# Tuning a nanobody against a glutaredoxin family protein

Our target is a glutaredoxin family protein from a Chloroflexota bacterium: MALQPHPGTLLLYRRTDCTLCDEARILVQAALEQRVLRGESAVSVREVDVASDAELERRFGASVPVLSIDGMELGLAVSGRQIQAFLDRALGRAV

We start from this nanobody, numbered sequentially along its chain: QVQLQESGGGLVQAGGSLRLTCALSERIDDFRILGWFRQPPGKEREFVASLRVSTGITHYTDSVKGRFTISRDNAENTLYLQMNSLKTEDTAVYYCAAVALLSGPDWEVLEYWGQGTQVTVSS

In silico complex, binder last:
């Protein structure tokens, strides 16, 4: 049974030289892999350096790493449990 | 393009053993996770076992722990499920699955599935 990708893009706002941001990437990759293994849709992810735009720096700079998709956000995304719960809310979960 | 083909299913008596084989068309090292799922009659597909390629770490659903073993042969591009002490509730179509990461500025988790192989455990 083929799964369809989620139509949106999951944004990971981050900084260069940010250990927490690197850990968040790993946790997001792991969470998405587990979701796909249990039959949930894949999603594209884009990493965005907040230093690239003054408005992003102002909005997110103190909160990186930030996950964002479809108008939903999770700031200080440093917990695998919070990341998994966020993805379940934003992308849906088959129980 | 990427193809997974299961084999080794069949009819077996309770207490018996079977070994399922999944042939992959690409190198095992190109995948992040390999896994087995099953669909019992009249039920939804459920997780059985997984193997993270980079670490060799495995996970199993509780009902198969101690009885089933997931393993791989990198040289043969083959994933296995050794099923021992089979029970009638293990009756299902078994699917192998593979998870890959498409890397780049926009990365994506991709999944591939086999067509399934029937396992029937009689009492």
């Amino acid at each position: 049974m083929a799964l369809q990708p989620h139509p949106g893009t999951l944004l990971l706002y981050r900084r260069t030289d940010c250990t927490l941001c690197d850990e968040a990437r790993i946790l997001v990759q792991a969470a998405l892999e587990q979701r796909v293994l249990r039959g949930e849709s894949a999603v594209s992810v884009r990493e965005v350096d907040v230093a690239s735009d003054a408005e992003l720096e102002r909005r997110f700079g103190a909160s990186v790493p930030v996950l964002s998709i479809d108008g939903m956000e999770l700031g200080l995304a440093v917990s695998g449990r919070q990341i998994q719960a966020f993805l379940d809310r934003a992308l849906g979960r088959a129980v | 393009q990427v193809q997974l083909q299961e084999s080794g299913g069949g009819l077996v008596q309770a207490g018996g053993s079977l070994r399922l084989t999944c042939a992959l068309s690409e190198r095992i090292d190109d995948f992040r996770i390999l896994g087995w799922f099953r669909q019992p009659p009249g039920k939804e597909r459920e997780f059985v076992a997984s193997l993270r390629v980079s670490t060799g770490i495995t996970h199993y659903t509780d009902s198969v722990k101690g009885r089933f073993t997931i393993s791989r042969d990198n040289a043969e591009n083959t994933l296995y499920l050794q099923m021992n002490s089979l029970k009638t509730e293990d009756t299902a179509v078994y699917y192998c699955a593979a998870v890959a990461l498409l890397s780049g500025p926009d990365w994506e988790v991709l999944e591939y599935w086999g067509q399934g192989t029937q396992v029937t455990v009689s009492s």

Every structure and outcome here comes from computation, not from experiment.

## Step 1: I33->E and S50->D

We begin with two swaps in the binder, I33->E in CDR1 and S50->D in CDR2. Together they are predicted to reduce affinity for the target. Both add negative charge, and the first also removes a hydrophobic side chain. But neither this variant nor the starting design can be placed reliably on the target, so we have no contacts to explain the result. The starting design remains the baseline, our best design so far.

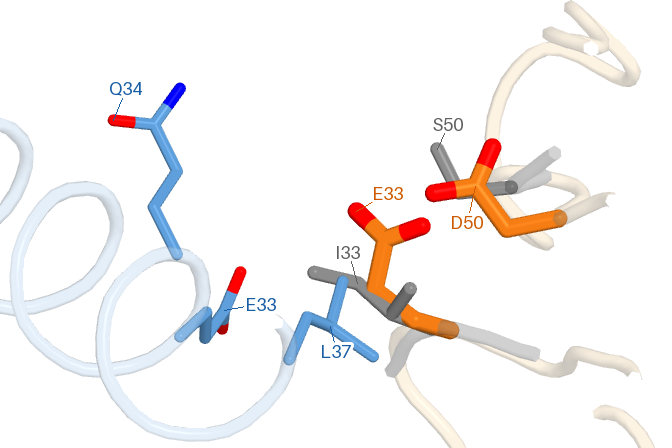
The I33->E and S50->D swaps, with old side chains in gray, new ones in orange, and target residues E33, Q34 and L37 in blue. Each close-up shows one of several predicted models, with close polar atoms joined by dashes; the text follows the consensus of the predictions, so the two can differ.

## Step 2: D106->P

Now we move to CDR3. With D106->P, affinity for the target is expected to decrease. Proline removes a charge and restricts the backbone, and either change could matter in a binding loop. With the binding geometry still uncertain, we cannot say which does. We keep D106.

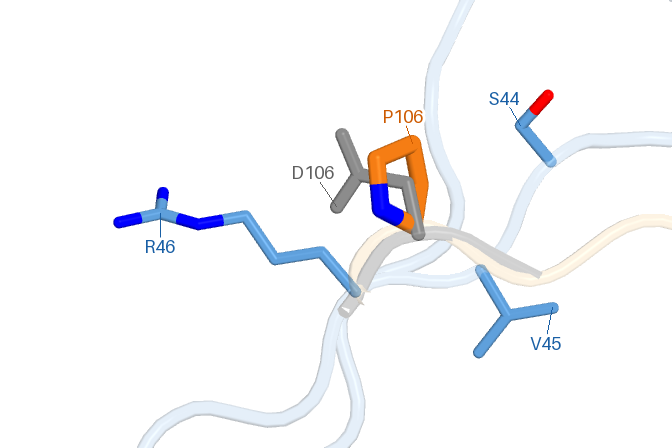
The D106->P swap, with target residues S44, V45 and R46.

## Step 3: V109->K

With V109->K in place in CDR3, modelled binding is weaker than for the baseline. A compact hydrophobic side chain becomes long and charged, so perhaps this position prefers something nonpolar. That is only an inference, since neither design settles into a clear orientation on the target. V109 stays.

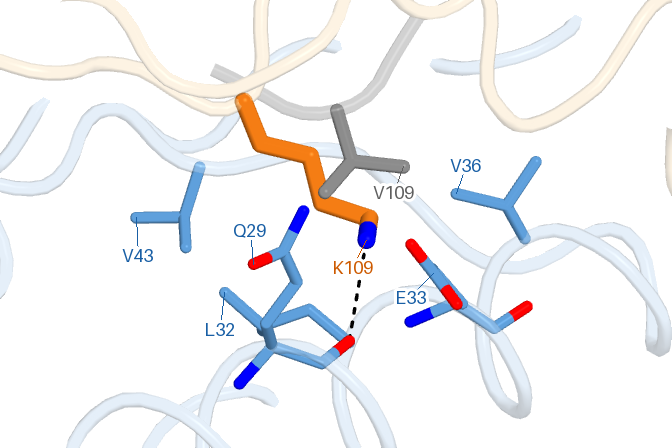
The V109->K swap, with target residues Q29, L32, E33, V36 and V43.

## Step 4: L110->R

One position along CDR3, we have L110->R. Set against the baseline, this variant is predicted to be a stronger binder. We now get a defined complex, yet R110 itself makes no consistent contact with the target, so its contacts do not explain the gain. Replacing leucine with a residue that is comfortable in water may favor a more suitable loop shape. We carry L110->R forward as the new baseline.

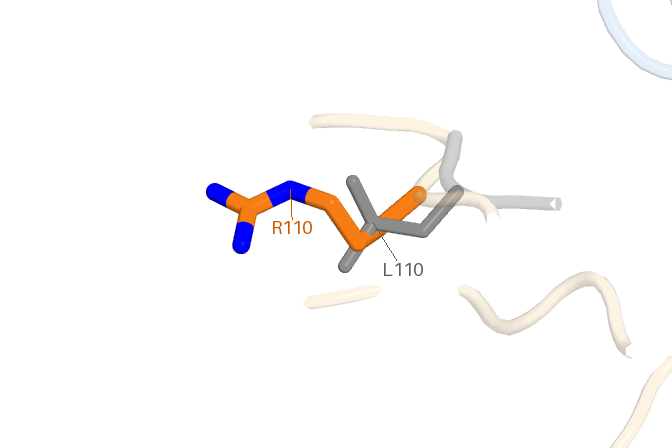
The L110->R swap, with no target residue near enough to be shown.

## Step 5: R52->F

Over in CDR2, the R52->F swap is predicted to be neutral for affinity. In the baseline, the binder's R52 forms a salt bridge with E33 on a target helix. Phenylalanine gives that up and rests against target L37, about a turn along. The hydrophobic contact from this broad ring plausibly makes up for the lost charge pair. With no clear gain, we keep R52.

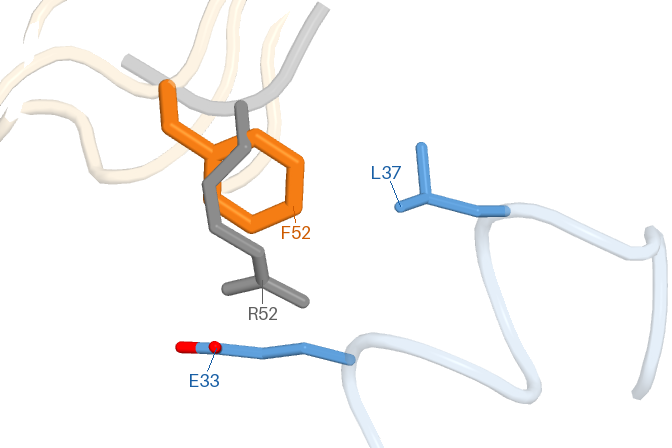
The R52->F swap, with target residues E33 and L37.

## Step 6: R52->H

What about R52->H at the same position? Affinity is expected to fall. The salt bridge to target E33 is no longer seen, and the whole binder's placement becomes uncertain. Histidine is shorter than arginine, mostly uncharged, and more polar than phenylalanine, so it may imitate neither well. The baseline stands.

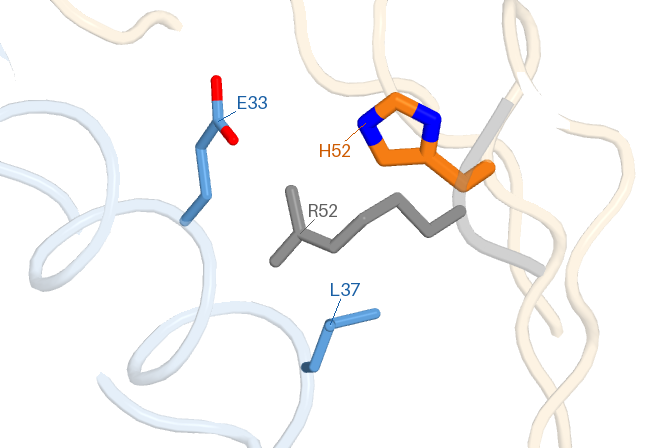
The R52->H swap, with target residues E33 and L37.

## Step 7: R32->S and W107->V

With R32->S in CDR1 and W107->V in CDR3, predicted binding is weaker than for the baseline. Consider what the original residues do. Binder R32 lies against target E33 and forms a salt bridge with it. Binder W107 spans the target's helix residues R25, V28, Q29 and L32 and its strand residues V45 and E47. It also hydrogen bonds to E47 and, backbone to backbone, to V45.

The variant has no dependable fit. Both replacements are probably too small for these jobs, though we cannot divide the loss between them. We adopt neither.

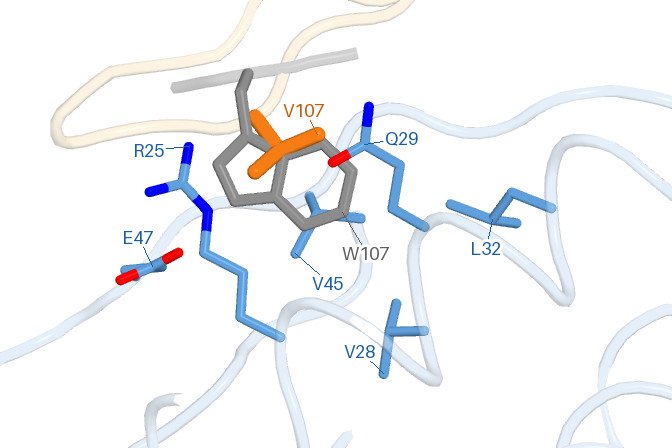
The W107->V swap, with target residues R25, V28, Q29, L32, V45 and E47.

## Step 8: R52->M

Back in CDR2, the R52->M variant is computed to be a weaker binder than the baseline. Methionine keeps much of arginine's length and flexibility, but it has no charge to pair with target E33, and the complex becomes poorly defined. Reach alone seems insufficient here, so R52 stays.

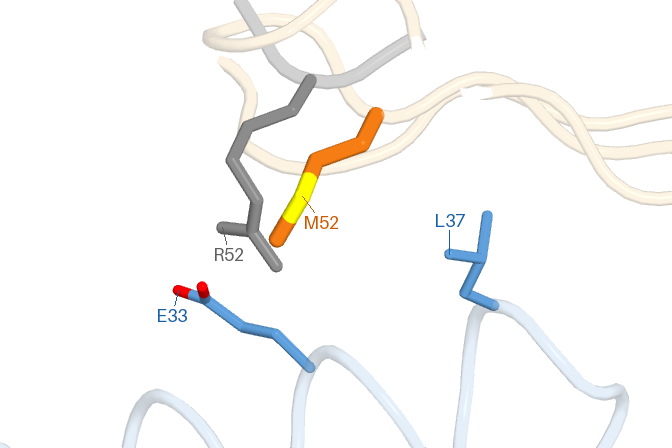
The R52->M swap, with target residues E33 and L37.

## Step 9: L101->M

The L101->M swap in CDR3 leaves predicted affinity essentially unchanged. Leucine leans on Q29 of the target helix, and methionine does the same, as we might expect from nonpolar side chains of similar size. The binder's framework residue F37 also picks up a contact with target L37, without any clear benefit. We stay with L101.

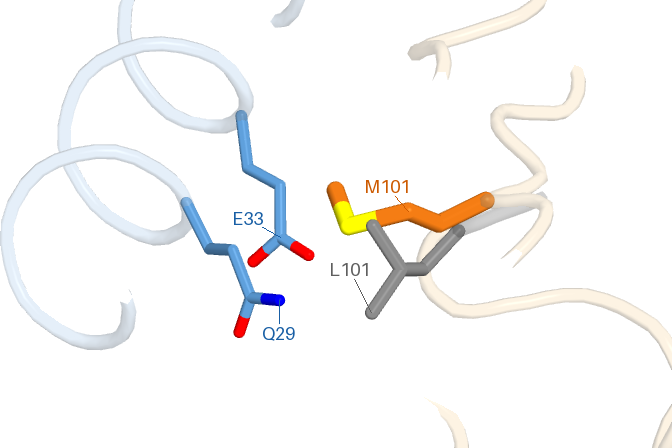
The L101->M swap, with target residues Q29 and E33.

## Step 10: R52->L

If we make R52->L in CDR2, affinity is expected to decrease. Leucine cannot form the salt bridge to target E33, and no reliable binding arrangement emerges. So being hydrophobic is not enough. Arginine and phenylalanine both end in a broad, flat group, which may suit this spot better than leucine's branched tip. The baseline is unchanged.

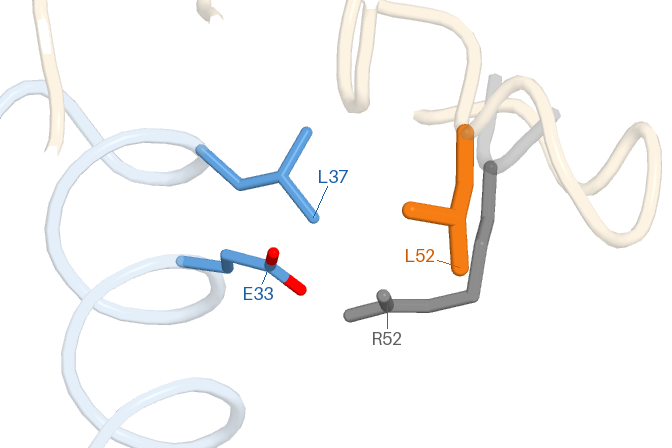
The R52->L swap, with target residues E33 and L37.

## Step 11: W107->L and E111->V

With W107->L and E111->V together in CDR3, modelled binding is far weaker than for the baseline. Before the swaps, W107 sits between the target's helix and strand, while E111 touches target L3 and V36. Afterward, we cannot place the binder with confidence. Leucine has neither tryptophan's wide surface nor its ring NH, which makes it a plausible cause, but this pair does not isolate either swap. Both are dropped.

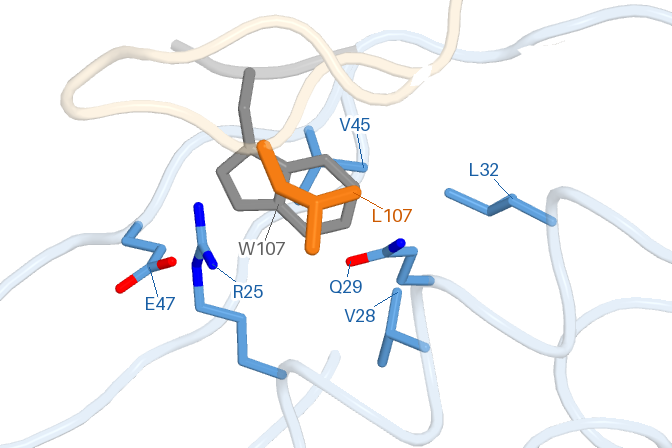
The W107->L swap, with target residues R25, V28, Q29, L32, V45 and E47.

## Step 12: D106->Q and W107->D

Next come neighbors in CDR3, D106->Q and W107->D. Set against the baseline, this variant is predicted to be a much weaker binder. Binder D106 normally lies against target R46 in a salt bridge, which neutral glutamine cannot form. Aspartate at 107 would put a small, charged group where tryptophan covers the target's hydrophobic V28, L32 and V45. Either change could contribute, and the variant offers no trustworthy contacts to help us decide. We keep the baseline.

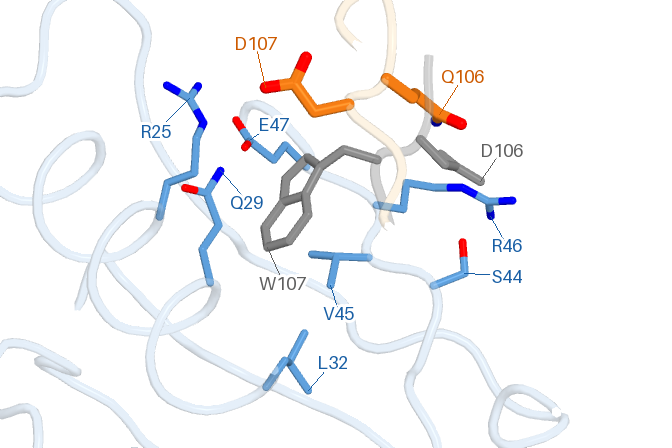
The D106->Q and W107->D swaps laid onto the baseline's pose, with target residues R25, Q29, L32, S44, V45, R46 and E47.

## Step 13: W107->E

Here W107->E comes alone, and it sharply reduces predicted affinity. The well-defined complex disappears, and this time we can assign the loss to binder position 107. Glutamate probably fits badly in two ways: it lacks the ring that covers the target's hydrophobic patch, and it would bring negative charge near target E47. W107 stays.

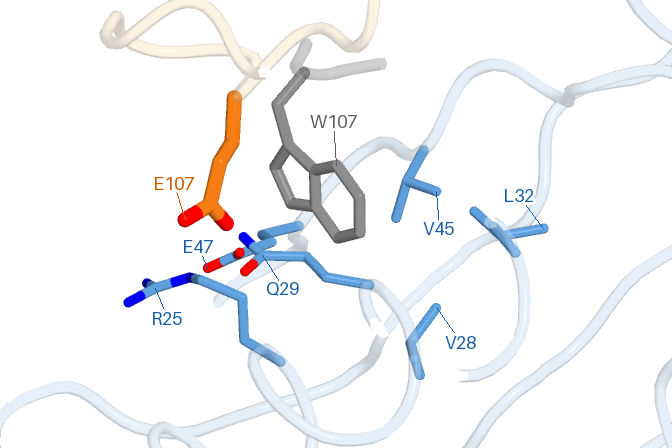
The W107->E swap laid onto the baseline's pose, with target residues R25, V28, Q29, L32, V45 and E47.

## Step 14: D106->V

With D106->V in CDR3, affinity is expected to stay put. Valine loses the salt bridge to R46 on the target strand but still rests against that residue. Elsewhere, binder F37 gains contact with target L37, and binder V99 with target E33 and L37. Either the salt bridge contributes little or the extra packing offsets its loss. We retain D106.

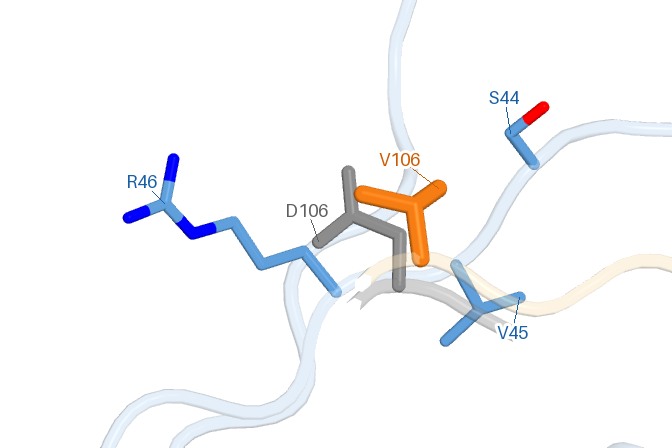
The D106->V swap, with target residues S44, V45 and R46.

## Step 15: R32->Y

With R32->Y in place in CDR1, computed binding is weaker than for the baseline. Arginine pairs with target E33, whereas the tyrosine variant has no settled position on the target. Tyrosine offers bulk and a hydroxyl group but no positive charge, which suggests that the charge is useful here. We keep R32.

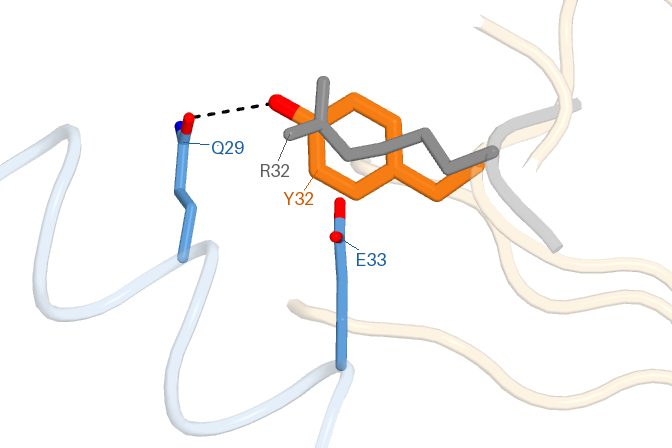
The R32->Y swap, with target residues Q29 and E33.

## Step 16: L101->P

In CDR3, the L101->P variant is predicted to bind more weakly than the baseline. Leucine's contact with target Q29 gives way to an uncertain complex. Recall that methionine is tolerated here. Proline is shorter, lacks a backbone NH and constrains the chain, so it may distort the loop. L101 remains.

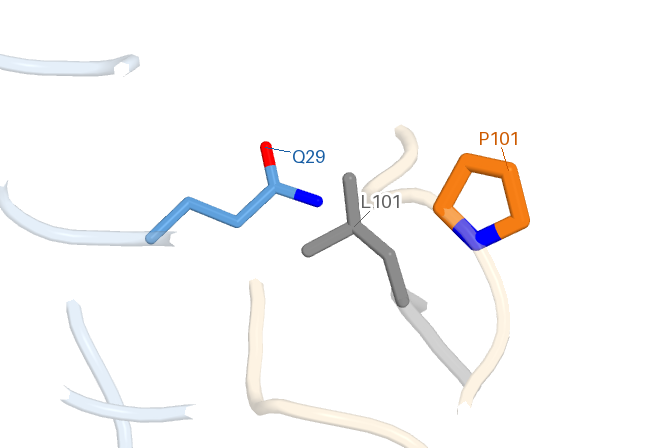
The L101->P swap, with target residue Q29.

## Step 17: R32->M and E111->A

Now we combine R32->M in CDR1 with E111->A in CDR3. The pair greatly enhances predicted affinity. M32 loses the salt bridge to target E33 and has no lasting target contact, while A111 keeps touching target V36 but leaves L3. The surroundings shift as well. Binder F37 and V99 now meet target L37, binder E108 reaches target A42, and binder I33 loses its contact with L37.

Removing a charged side chain beside hydrophobic V36 may let the surfaces sit closer, although this step alone cannot separate the swaps. Both join R110 in the new baseline.

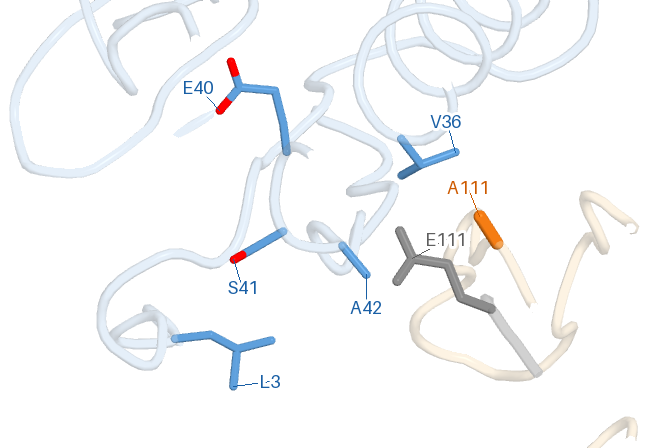
The E111->A swap, with target residues L3, V36, E40, S41 and A42.

## Step 18: M32->R

The M32->R swap returns arginine to CDR1, and affinity is expected to increase. Where methionine has no steady partner, R32 restores the salt bridge to target E33. Binder I33 and framework W113 gain contact with target L37, while binder L101 lets go of target Q29. Since arginine outperforms methionine here, the large gain in the previous step points to E111->A. We carry R32 forward.

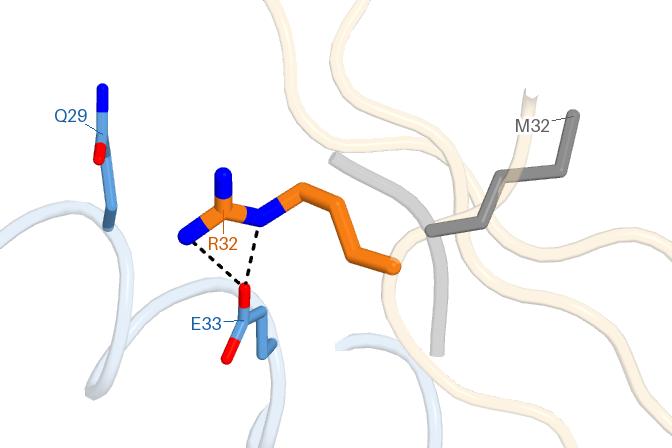
The M32->R swap, with target residues Q29 and E33.

## What this target wants from a binder

The best design comes from step 18. It differs from the start only by L110->R and E111->A, has a confidently modelled interface, and is predicted to bind far more strongly.

Here is its sequence: QVQLQESGGGLVQAGGSLRLTCALSERIDDFRILGWFRQPPGKEREFVASLRVSTGITHYTDSVKGRFTISRDNAENTLYLQMNSLKTEDTAVYYCAAVALLSGPDWEVRAYWGQGTQVTVSS

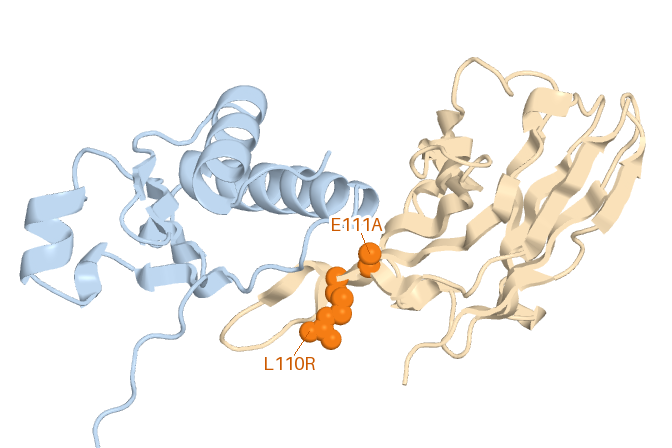
The whole final complex, with the target in pale blue, the binder in pale orange, and the side chains changed by L110->R and E111->A as orange spheres.

So what do the predictions favor? First, they favor tryptophan at binder position 107, covering target V28, L32 and V45 and hydrogen bonding to the strand. Every variant that replaces it fares worse, though only glutamate is tested alone.

Second, they favor arginines at binder positions 32 and 52, facing target E33. Phenylalanine is an even trade at 52, apparently by using target L37 instead. The salt bridge from binder D106 to target R46 looks more negotiable, since valine does about as well.

Third, they favor a largely nonpolar surface against target L32, V36 and L37, supplied by binder I33, F37, V99, V109, A111 and W113. At 111, small, neutral alanine does much better than glutamate. Next door at 110, arginine is preferred to leucine, probably for an indirect reason.

Finally, the predictions argue against these choices in the binder: an acidic residue at 107, tyrosine or methionine at 32, and histidine, methionine or leucine at 52. They also disfavor proline at 101 and, in the starting design at least, proline at 106 and lysine at 109.